Side-chain swaps in an antibody Fv against a bacterial NADPH-dependent FMN reductase

Target, NADPH-dependent FMN reductase (residues unprefixed): MDIISLCGSLRRHSLNRMLLELAGECLPPQATMQVCDWRALPPLDADLLATGMPESVHQLRERIRRADAIVLATPEYNFSIPGMFKNALDWISRGDDQPFRHKPVALVSASPGPLGGARVQYELRKVLQCMEADVLARPEVFVGQAAQKFDSQGLCTDAATRSFVTAQMQALGRLVAQHRRLHDSAQIPGLHD

Starting Fv (heavy chain H:, light chain L:, each numbered sequentially): VH: QVQLVQSGAEVKKPGASVKVSCKASGYTFTHLYIEWVRQAPRQGLEWMGEIWVAFGNTRLNQKFKDRVTMTRDTSTSTVYMELSSLRSEDTAVYYCARDGYYTDMDYWGQGTLVTVSS VL: DIVMTQTPLSLSVTPGQPASISCRSSQSAKEDYFDEELYWYLHKPGQPPQLLIYEVSKRLSGVPDRFSGSGSGTDFTLKISRVEAEDVGVYYCMQEGPLTETFGGGTKVEIK

Here is the predicted structure of the unmutated complex.
């Protein structure tokens, strides 16, 4: 299972990057995770798009299209999606196809406060619904009080958080397997649905 | 105890490549970034780039982007910096340094002298 | 691109006296919702550089309390309340940005 991930934080030393590292440790057997870097994408501009989609955007869209699943880890800025991360999602949505269409997606978020990014995740679900993604309904992972759950070397020290992330990664693997079965059934010649 | 142990000094000719290794110990190798910094004779410190060890992603100084490659081997807890198309101005001491949770470059390797001469 | 300007270039200090090093960035180090990413390093003769200060003013564990950092925006200062012989070396500020990390040119501190 080929998973790619995007981190909504531009900050190198962020709780959400450490949460993404934890997700990578908690993958089911035979799964791999690669982080895609979107930070160099320019601001979305209709004049820029009219001159042709930037090669960096093409590469990101293709990598998403090929992946079996996506993991998004993001902080919450002003109760919502970080502006430059939303810009990256907007670029990904440009074109004749939707790379996220029917794509299994898991959402994780961490914050210093008690809500653990719950508000940003529901904003993301709206955006991903527009992009036709298959977002994992449960378990939800909101890591509140997150500064206390990672040590000075970025290791998660909270057993409950590790358990929830492990359960979510396993559920994502099951969603990928289900998606593959439905796709394979639709490929059987002569079946009338 | 955190340690970063670098490969030994190298002498290279212009146009060659050099690959410097940095072996980490005393912490969970995959949980922190490693950065590369160099210092040419009588010059200040110059940031070359970093690697996100967990995933292999790099962020490179634009000055070196076409000539530098950073990689890691998680089985040996080692990162590598390779600089190609060497010039005499690439003569420097090359350092690897580990980031901490809240900090950049809180532990440094001993340095590797690379001399580029004809 | 970010340019970090340090002043003075060198500083000769009587032991026990204070020292002050300035660092000015061409771009603000402050980011929305995050602490400023400004660091101070000391490069002693014959040793690799060592981190002293992170996030403008926070001392790394084990750094003596005679070192203090301050500033915001584009202007930052490292102060040594009482310079000791072990403080000799070249001091560098460093700013982390989203695409690059940039060191200042260095300030050499010597004992008179």
């Amino acid at each position: 299972m080929d998973i790619i991930s995007l981190c909504g934080s531009l900050r190198r030393h962020s709780l959400n990057r450490m949460l993404l590292e934890l997700a990578g440790e908690c993958l089911p057997p035979q799964a791999t995770m690669q982080v895609c870097d979107w930070r160099a994408l320019p601001p979305l501009d209709a004049d820029l798009l009219a001159t042709g989609m930037p090669e960096s955007v093409h590469q990101l869209r293709e990598r998403i299209r090929r992946a079996d699943a996506i993991v998004l880890a993001t902080p919450e800025y002003n109760f919502s999606i970080p502006g430059m991360f939303k810009n990256a999602l907007d670029w990904i949505s440009r074109g004749d196809d939707q790379p996220f269409r029917h794509k299994p997606v898991a959402l994780v978020s961490a914050s210093p406060g008690p809500l653990g990014g719950a508000r940003v995740q529901y904003e993301l679900r709206k955006v991903l619904q527009c992009m036709e993604a298959d977002v994992l309904a449960r378990p939800e992972v909101f890591v509140g009080q997150a500064a206390q759950k990672f040590d000075s070397q970025g290791l998660c020290t909270d057993a409950a958080t590790r358990s929830f992330v492990t359960a979510q990664m396993q559920a994502l693997g099951r969603l990928v397997a289900q998606h593959r079965r439905l796709h394979d059934s639709a490929q059987i010649p002569g079946l009338h649905d | 105890q955190v340690q970063l142990v670098q490969s030994g000094a190298e002498v290279k000719k212009p146009g060659a490549s050099v690959k410097v290794s940095c072996k980490a110990s005393g912490y969970t190798f995959t949980h922190l970034y490693i950065e590369w910094v160099r210092q040419a004779p009588r010059q200040g410190l110059e940031w070359m780039g970093e690697i996100w060890v967990a995933f292999g992603n790099t962020r490179l100084n634009q000055k070196f982007k076409d000539r530098v490659t950073m990689t890691r081997d998680t089985s040996t807890s080692t990162v590598y910096m390779e600089l190609s198309s060497l010039r005499s101005e690439d003569t420097a001491v090359y350092y690897c340094a580990r980031d901490g949770y809240y900090t950049d470059m809180d532990y440094w390797g001993q340095g590797t002298l690379v001399t580029v001469s004809s | 691109d970010i340019v970090m300007t340090q002043t003075p270039l060198s500083l000769s200090v009587t032991p026990g006296q204070p020292a002050s090093i300035s660092c000015r960035s061409s771009q603000s180090a402050k980011e929305d919702y995050f602490d400023e990413e400004l660091y101070w390093y000391l490069h002693k003769p014959g040793q690799p550089p060592q981190l002293l200060i992170y996030e403008v003013s926070k001392r790394l564990s084990g750094v003596p309390d005679r070192f203090s950092g301050s500033g915001s925006g584009t202007d930052f200062t490292l102060k040594i309340s009482r310079v000791e012989a072990e403080d000799v070396g070249v001091y560098y500020c460093m700013q982390e940005g989203p695409l690059t990390e940039t060191f200042g040119g260095g300030t050499k501190v010597e004992i008179k």

All structures and binding effects described here were computed, and none was measured.

1. The first variant put histidine in place of H:Ala54, which lay against Glu21 from CDR-H2. It ranked lower than the starting design, the first incumbent. No reliable pose emerged, so crowding by the larger ring remained a conjecture.

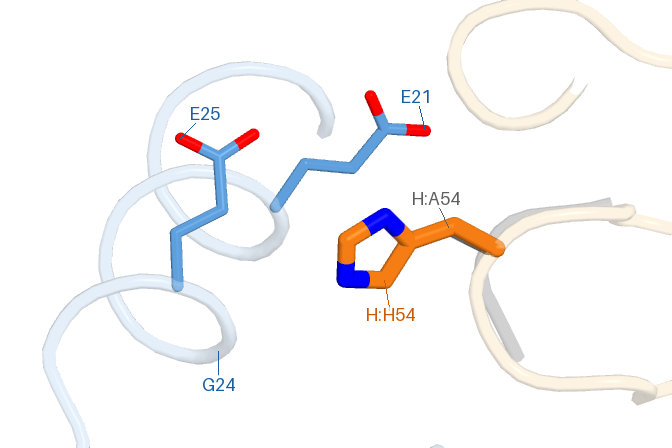
Histidine in place of H:Ala54 near Glu21, Gly24 and Glu25, with the old side chain gray, the new one orange and target residues blue. Only one of the repeated predictions is pictured each time, with dashes for its possible hydrogen bonds; the description keeps to bonds found in a majority of the models.

2. In CDR-H3, glutamate was tried in place of H:Asp99, which formed a salt bridge with Arg12 and touched His13. The predicted effect was negative, and the complex could not be modelled with confidence. Since charge was conserved, side-chain length probably mattered.

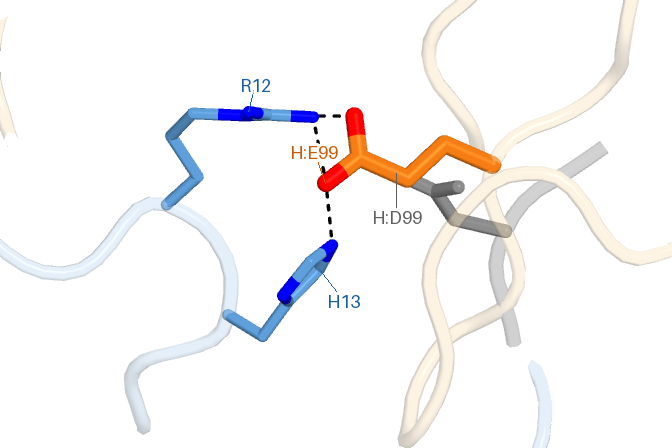
Glutamate in place of H:Asp99, with Arg12 and His13.

3. Proline went in place of H:Tyr101, a CDR-H3 residue that contacted Met18 and Ser152 and shared a backbone hydrogen bond with the latter. This variant was predicted to bind far more tightly and became the incumbent. Proline kept both contacts without the bond, while H:Tyr102 reached Met18 and H:Asp99 hydrogen-bonded to His13. Its ring may have stiffened the loop in a suitable shape.

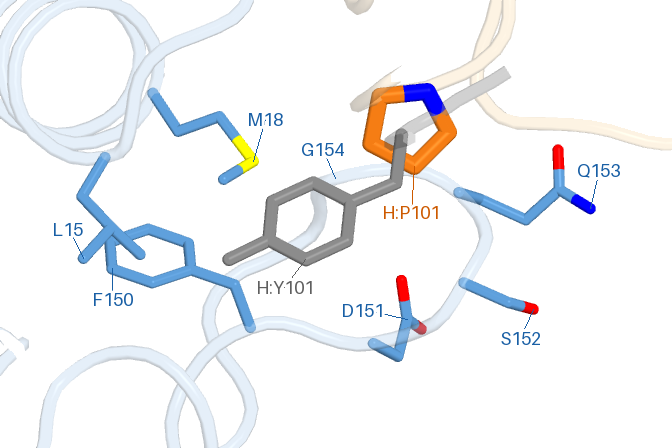
Proline in place of H:Tyr101, with Leu15, Met18 and Phe150 through Gly154.

4. Valine was put in place of H:Asn57, which rested on Val35 and hydrogen-bonded to its backbone from CDR-H2. The variant ranked far lower and yielded no trustworthy pose. Valine's side chain cannot hydrogen-bond, so an anchor on this target strand was probably lost.

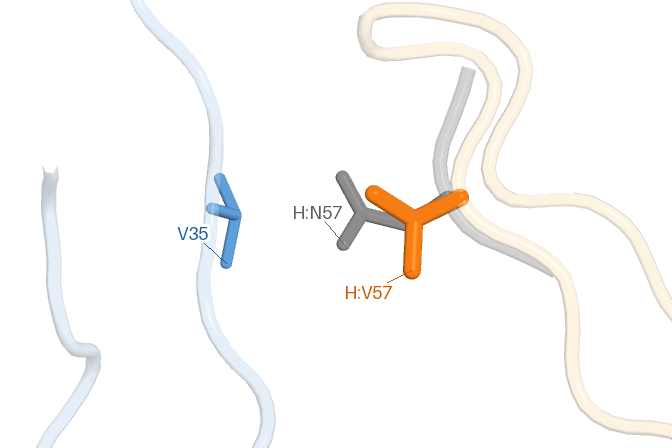
Valine in place of H:Asn57, beside Val35.

5. The next swap set asparagine in place of H:Tyr102, then touching Met18. Binding was predicted to be weaker. Asparagine only grazed His13, and a new bond from the H:Thr28 backbone to Gln153 apparently did not offset the altered CDR-H3 packing.

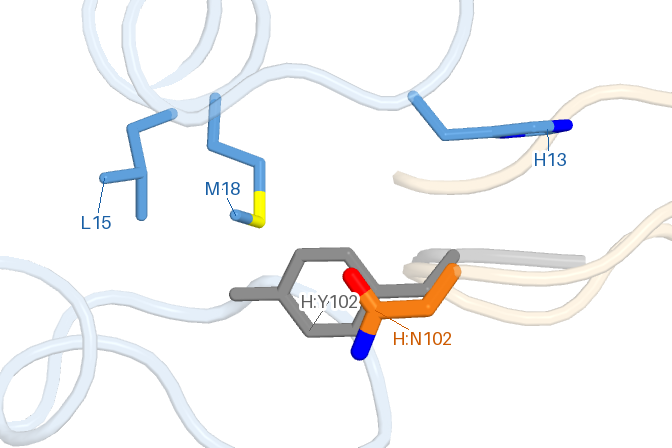
Asparagine in place of H:Tyr102, with His13, Leu15 and Met18.

6. Glutamate took the place of H:Asp104 in CDR-H3, a salt-bridge partner of Arg12 and hydrogen-bond partner of His13. The swap was computed to be unfavorable. Both interactions survived, but L:Phe34 lost contact with Leu10 and Arg11, suggesting that the longer chain disturbed the fit nearby.

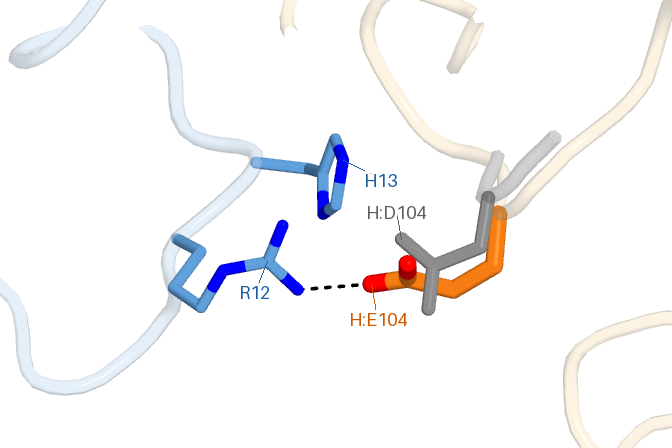
Glutamate in place of H:Asp104, with Arg12 and His13.

7. Two swaps came together: phenylalanine in place of H:Glu35, which paired with Arg12 from CDR-H1, and aspartate in place of H:Asn57, the partner of Val35. The predicted effect was strongly negative, with no dependable pose. Removing a charge beside Arg12 or an amide donor beside Val35 could each have been responsible.

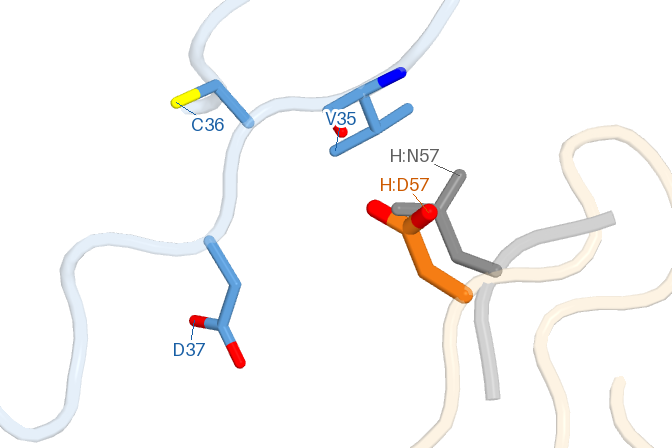
Aspartate in place of H:Asn57, with Val35, Cys36 and Asp37.

8. In CDR-H1, valine stood in place of H:Tyr27, which leaned on Gln153. The variant ranked higher and was carried forward. Valine kept that contact and the H:Thr28 backbone bonded to Gln153, although H:Leu32 left Gln153 and H:Tyr102 left Met18. The smaller side chain perhaps let the loop's backbone settle closer.

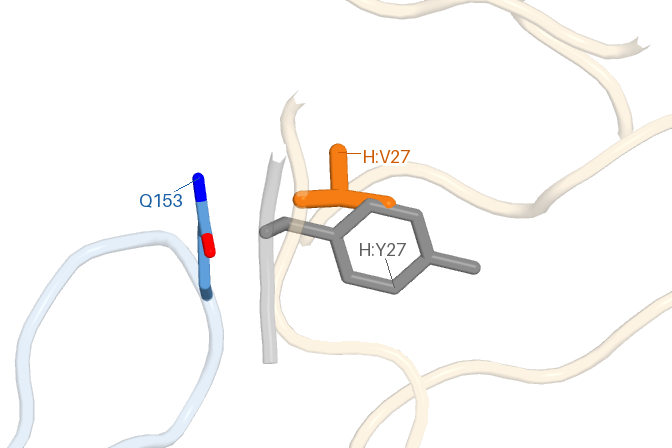
Valine in place of H:Tyr27, beside Gln153.

9. This variant combined glycine in place of H:Asp104, still paired with Arg12, and proline in place of L:Tyr33, which met Leu10 and Tyr77 from CDR-L1. It was predicted to bind better, and both swaps were kept. Neither new residue held a steady target contact, but the H:Asp99 backbone bonded to His13, and H:Pro101 reached His13 and Gln153. The benefit seemed indirect and could not be assigned to either swap.

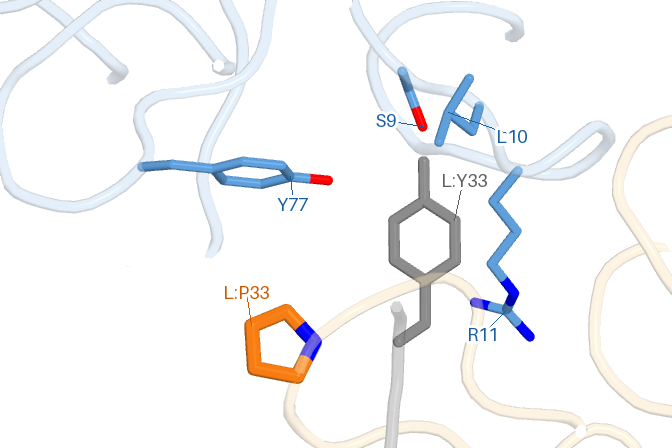
Proline in place of L:Tyr33, with Ser9, Leu10, Arg11 and Tyr77.

10. Glycine in place of H:Phe55, which covered Leu20, Glu21, Met33 and Val35 from CDR-H2, accompanied tyrosine in place of L:Pro98, whose backbone bonded to Arg39 from CDR-L3. The pair was predicted to bind far worse. No convincing pose was found. Uncovering a largely hydrophobic patch was a plausible cause, but the light-chain swap may also have contributed.

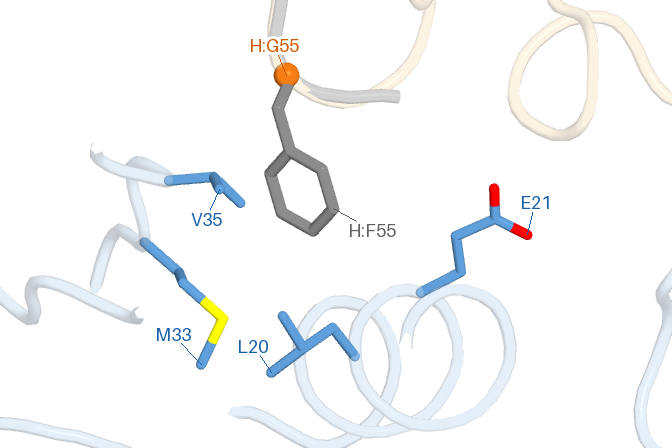
Glycine in place of H:Phe55, laid onto the earlier design's pose, with Leu20, Glu21, Met33 and Val35.

11. Glutamate was introduced in place of H:Gly100, which brushed His13 from CDR-H3. The result was computed to be strongly unfavorable. Glutamate scarcely reached His13 and Ser152, and the H:Asp99 backbone lost its bond to His13. The loop may have needed glycine's small size or backbone freedom.

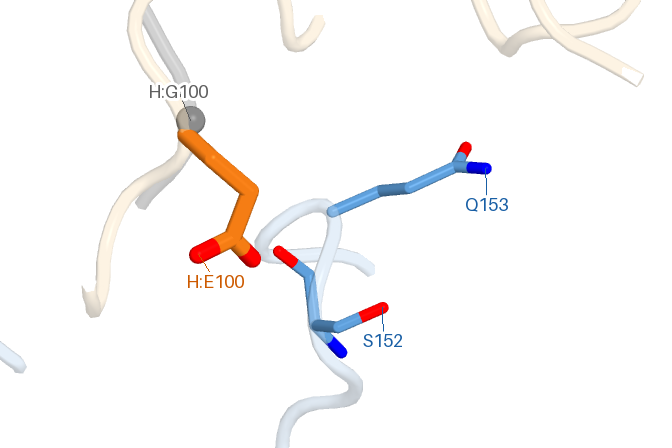
Glutamate in place of H:Gly100, with Ser152 and Gln153.

12. Proline was tested in place of H:Tyr102, which by now bonded to the Asp151 backbone and lay against Ser152. Predicted binding was essentially unchanged, and the incumbent stayed. Proline made no lasting target contact, but H:Val27 met Gln153 and H:His31 met Gly154, possibly in compensation.

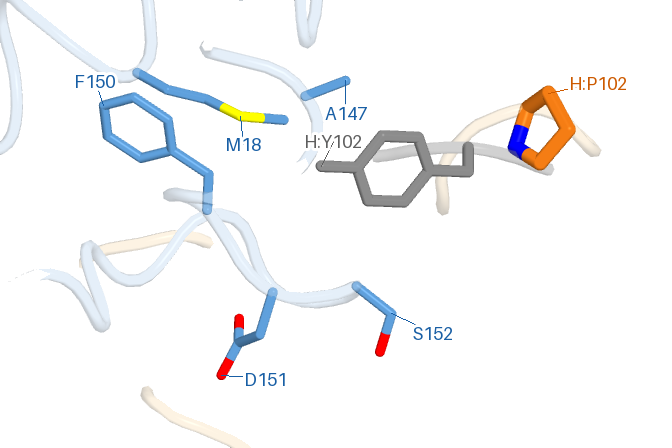
Proline in place of H:Tyr102, with Met18, Ala147 and Phe150 through Ser152.

13. Leucine then went in place of the same H:Tyr102, the partner of Asp151 and Ser152. This variant ranked lower. Leucine only skimmed Ser152, though H:Val27 again met Gln153. Like asparagine, it perhaps offered neither tyrosine's reach nor proline's rigidity.

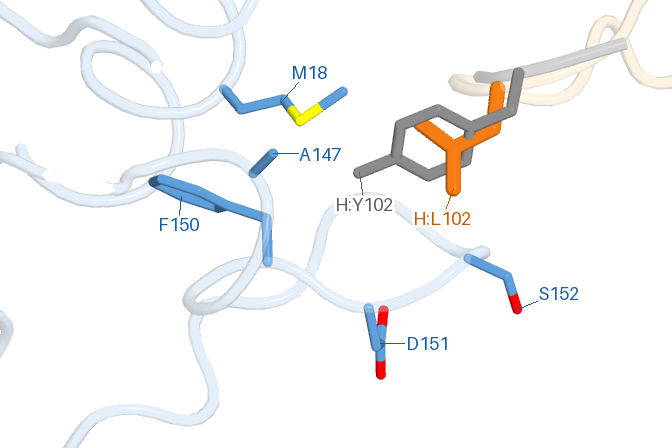
Leucine in place of H:Tyr102, with Met18, Ala147 and Phe150 through Ser152.

14. In CDR-L1, leucine was put in place of L:Glu31, which had no consistent target contact. The predicted effect was positive, making this the incumbent. Leucine lightly touched Leu10 and Arg11, too little to explain the gain. Elsewhere, the H:Asp99 and H:Gly100 backbones bonded to Arg12 and His13 respectively, while H:Glu35 lost its salt bridge and H:Tyr33 its bond to Arg17.

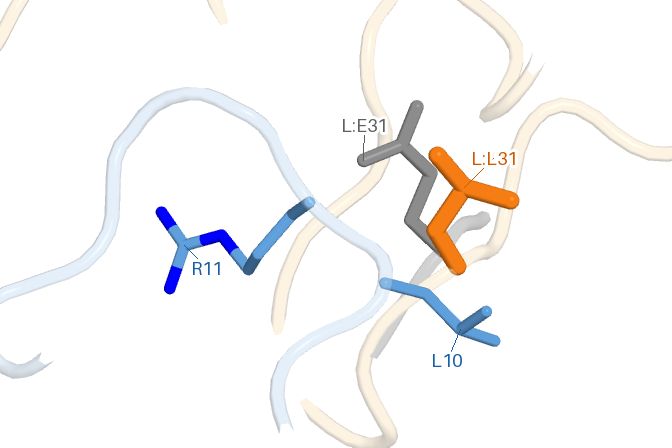
Leucine in place of L:Glu31, with Leu10 and Arg11.

15. Tyrosine returned in place of H:Val27, which sat against Gln153. The variant was predicted to bind more weakly. Tyrosine hardly met Gln153, and H:His31 lost its packing with Glu21 and its bond to Gly154, although H:Glu35 and H:Glu50 regained salt bridges to Arg12. As in variant 8, the smaller residue appeared to seat CDR-H1 better.

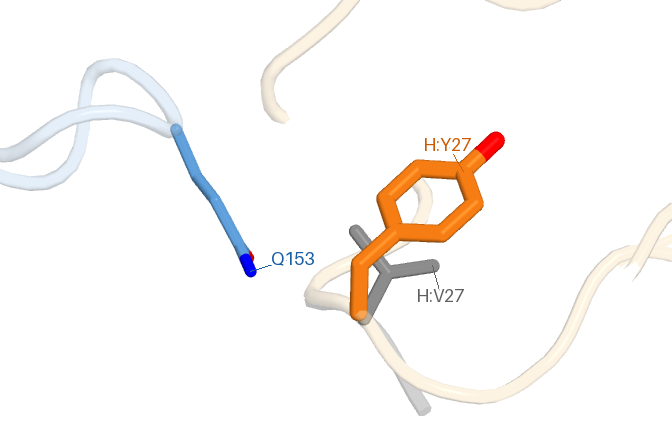
Tyrosine in place of H:Val27, beside Gln153.

The best design overall was variant 14, which carried H:Val27, H:Pro101, H:Gly104, L:Leu31 and L:Pro33 and ranked far higher than the start.

Its sequence was: VH: QVQLVQSGAEVKKPGASVKVSCKASGVTFTHLYIEWVRQAPRQGLEWMGEIWVAFGNTRLNQKFKDRVTMTRDTSTSTVYMELSSLRSEDTAVYYCARDGPYTGMDYWGQGTLVTVSS VL: DIVMTQTPLSLSVTPGQPASISCRSSQSAKLDPFDEELYWYLHKPGQPPQLLIYEVSKRLSGVPDRFSGSGSGTDFTLKISRVEAEDVGVYYCMQEGPLTETFGGGTKVEIK

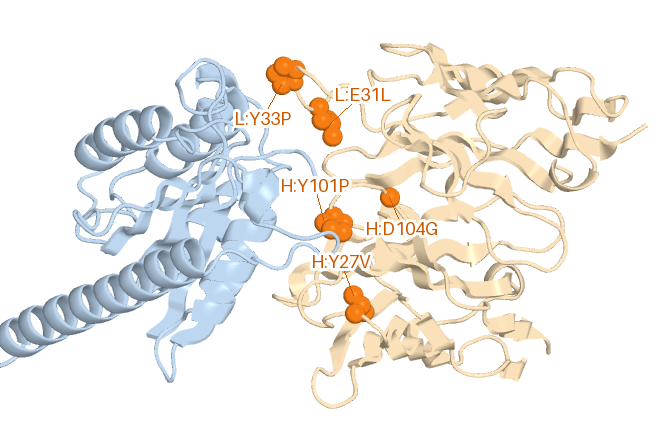
The final complex, with the target pale blue, the binder pale orange and side chains differing from the start as orange spheres.

The predictions favored a binder that met the target's basic loop with acids: a short one, H:Asp99, at Arg12 and His13, and L:Asp32, L:Asp35, L:Glu37 and L:Glu55 around Arg11. The aromatic rings of H:Trp52 and H:Phe55 covered the surface around Glu21 and Val35, while the H:Asn57 amide held the Val35 backbone. Of these positions, only H:Asp99 and H:Asn57 were varied alone.

Loop shape appeared to matter as well. The predictions preferred rigid H:Pro101 against Met18 and Ser152, minimal H:Gly100 before it, tyrosine or proline after it, and compact H:Val27 beside Gln153. They disfavored lengthening the CDR-H3 aspartates, putting histidine in place of H:Ala54, and giving up the H:Asn57 amide. Extra salt bridges to Arg12 did not guarantee a higher rank.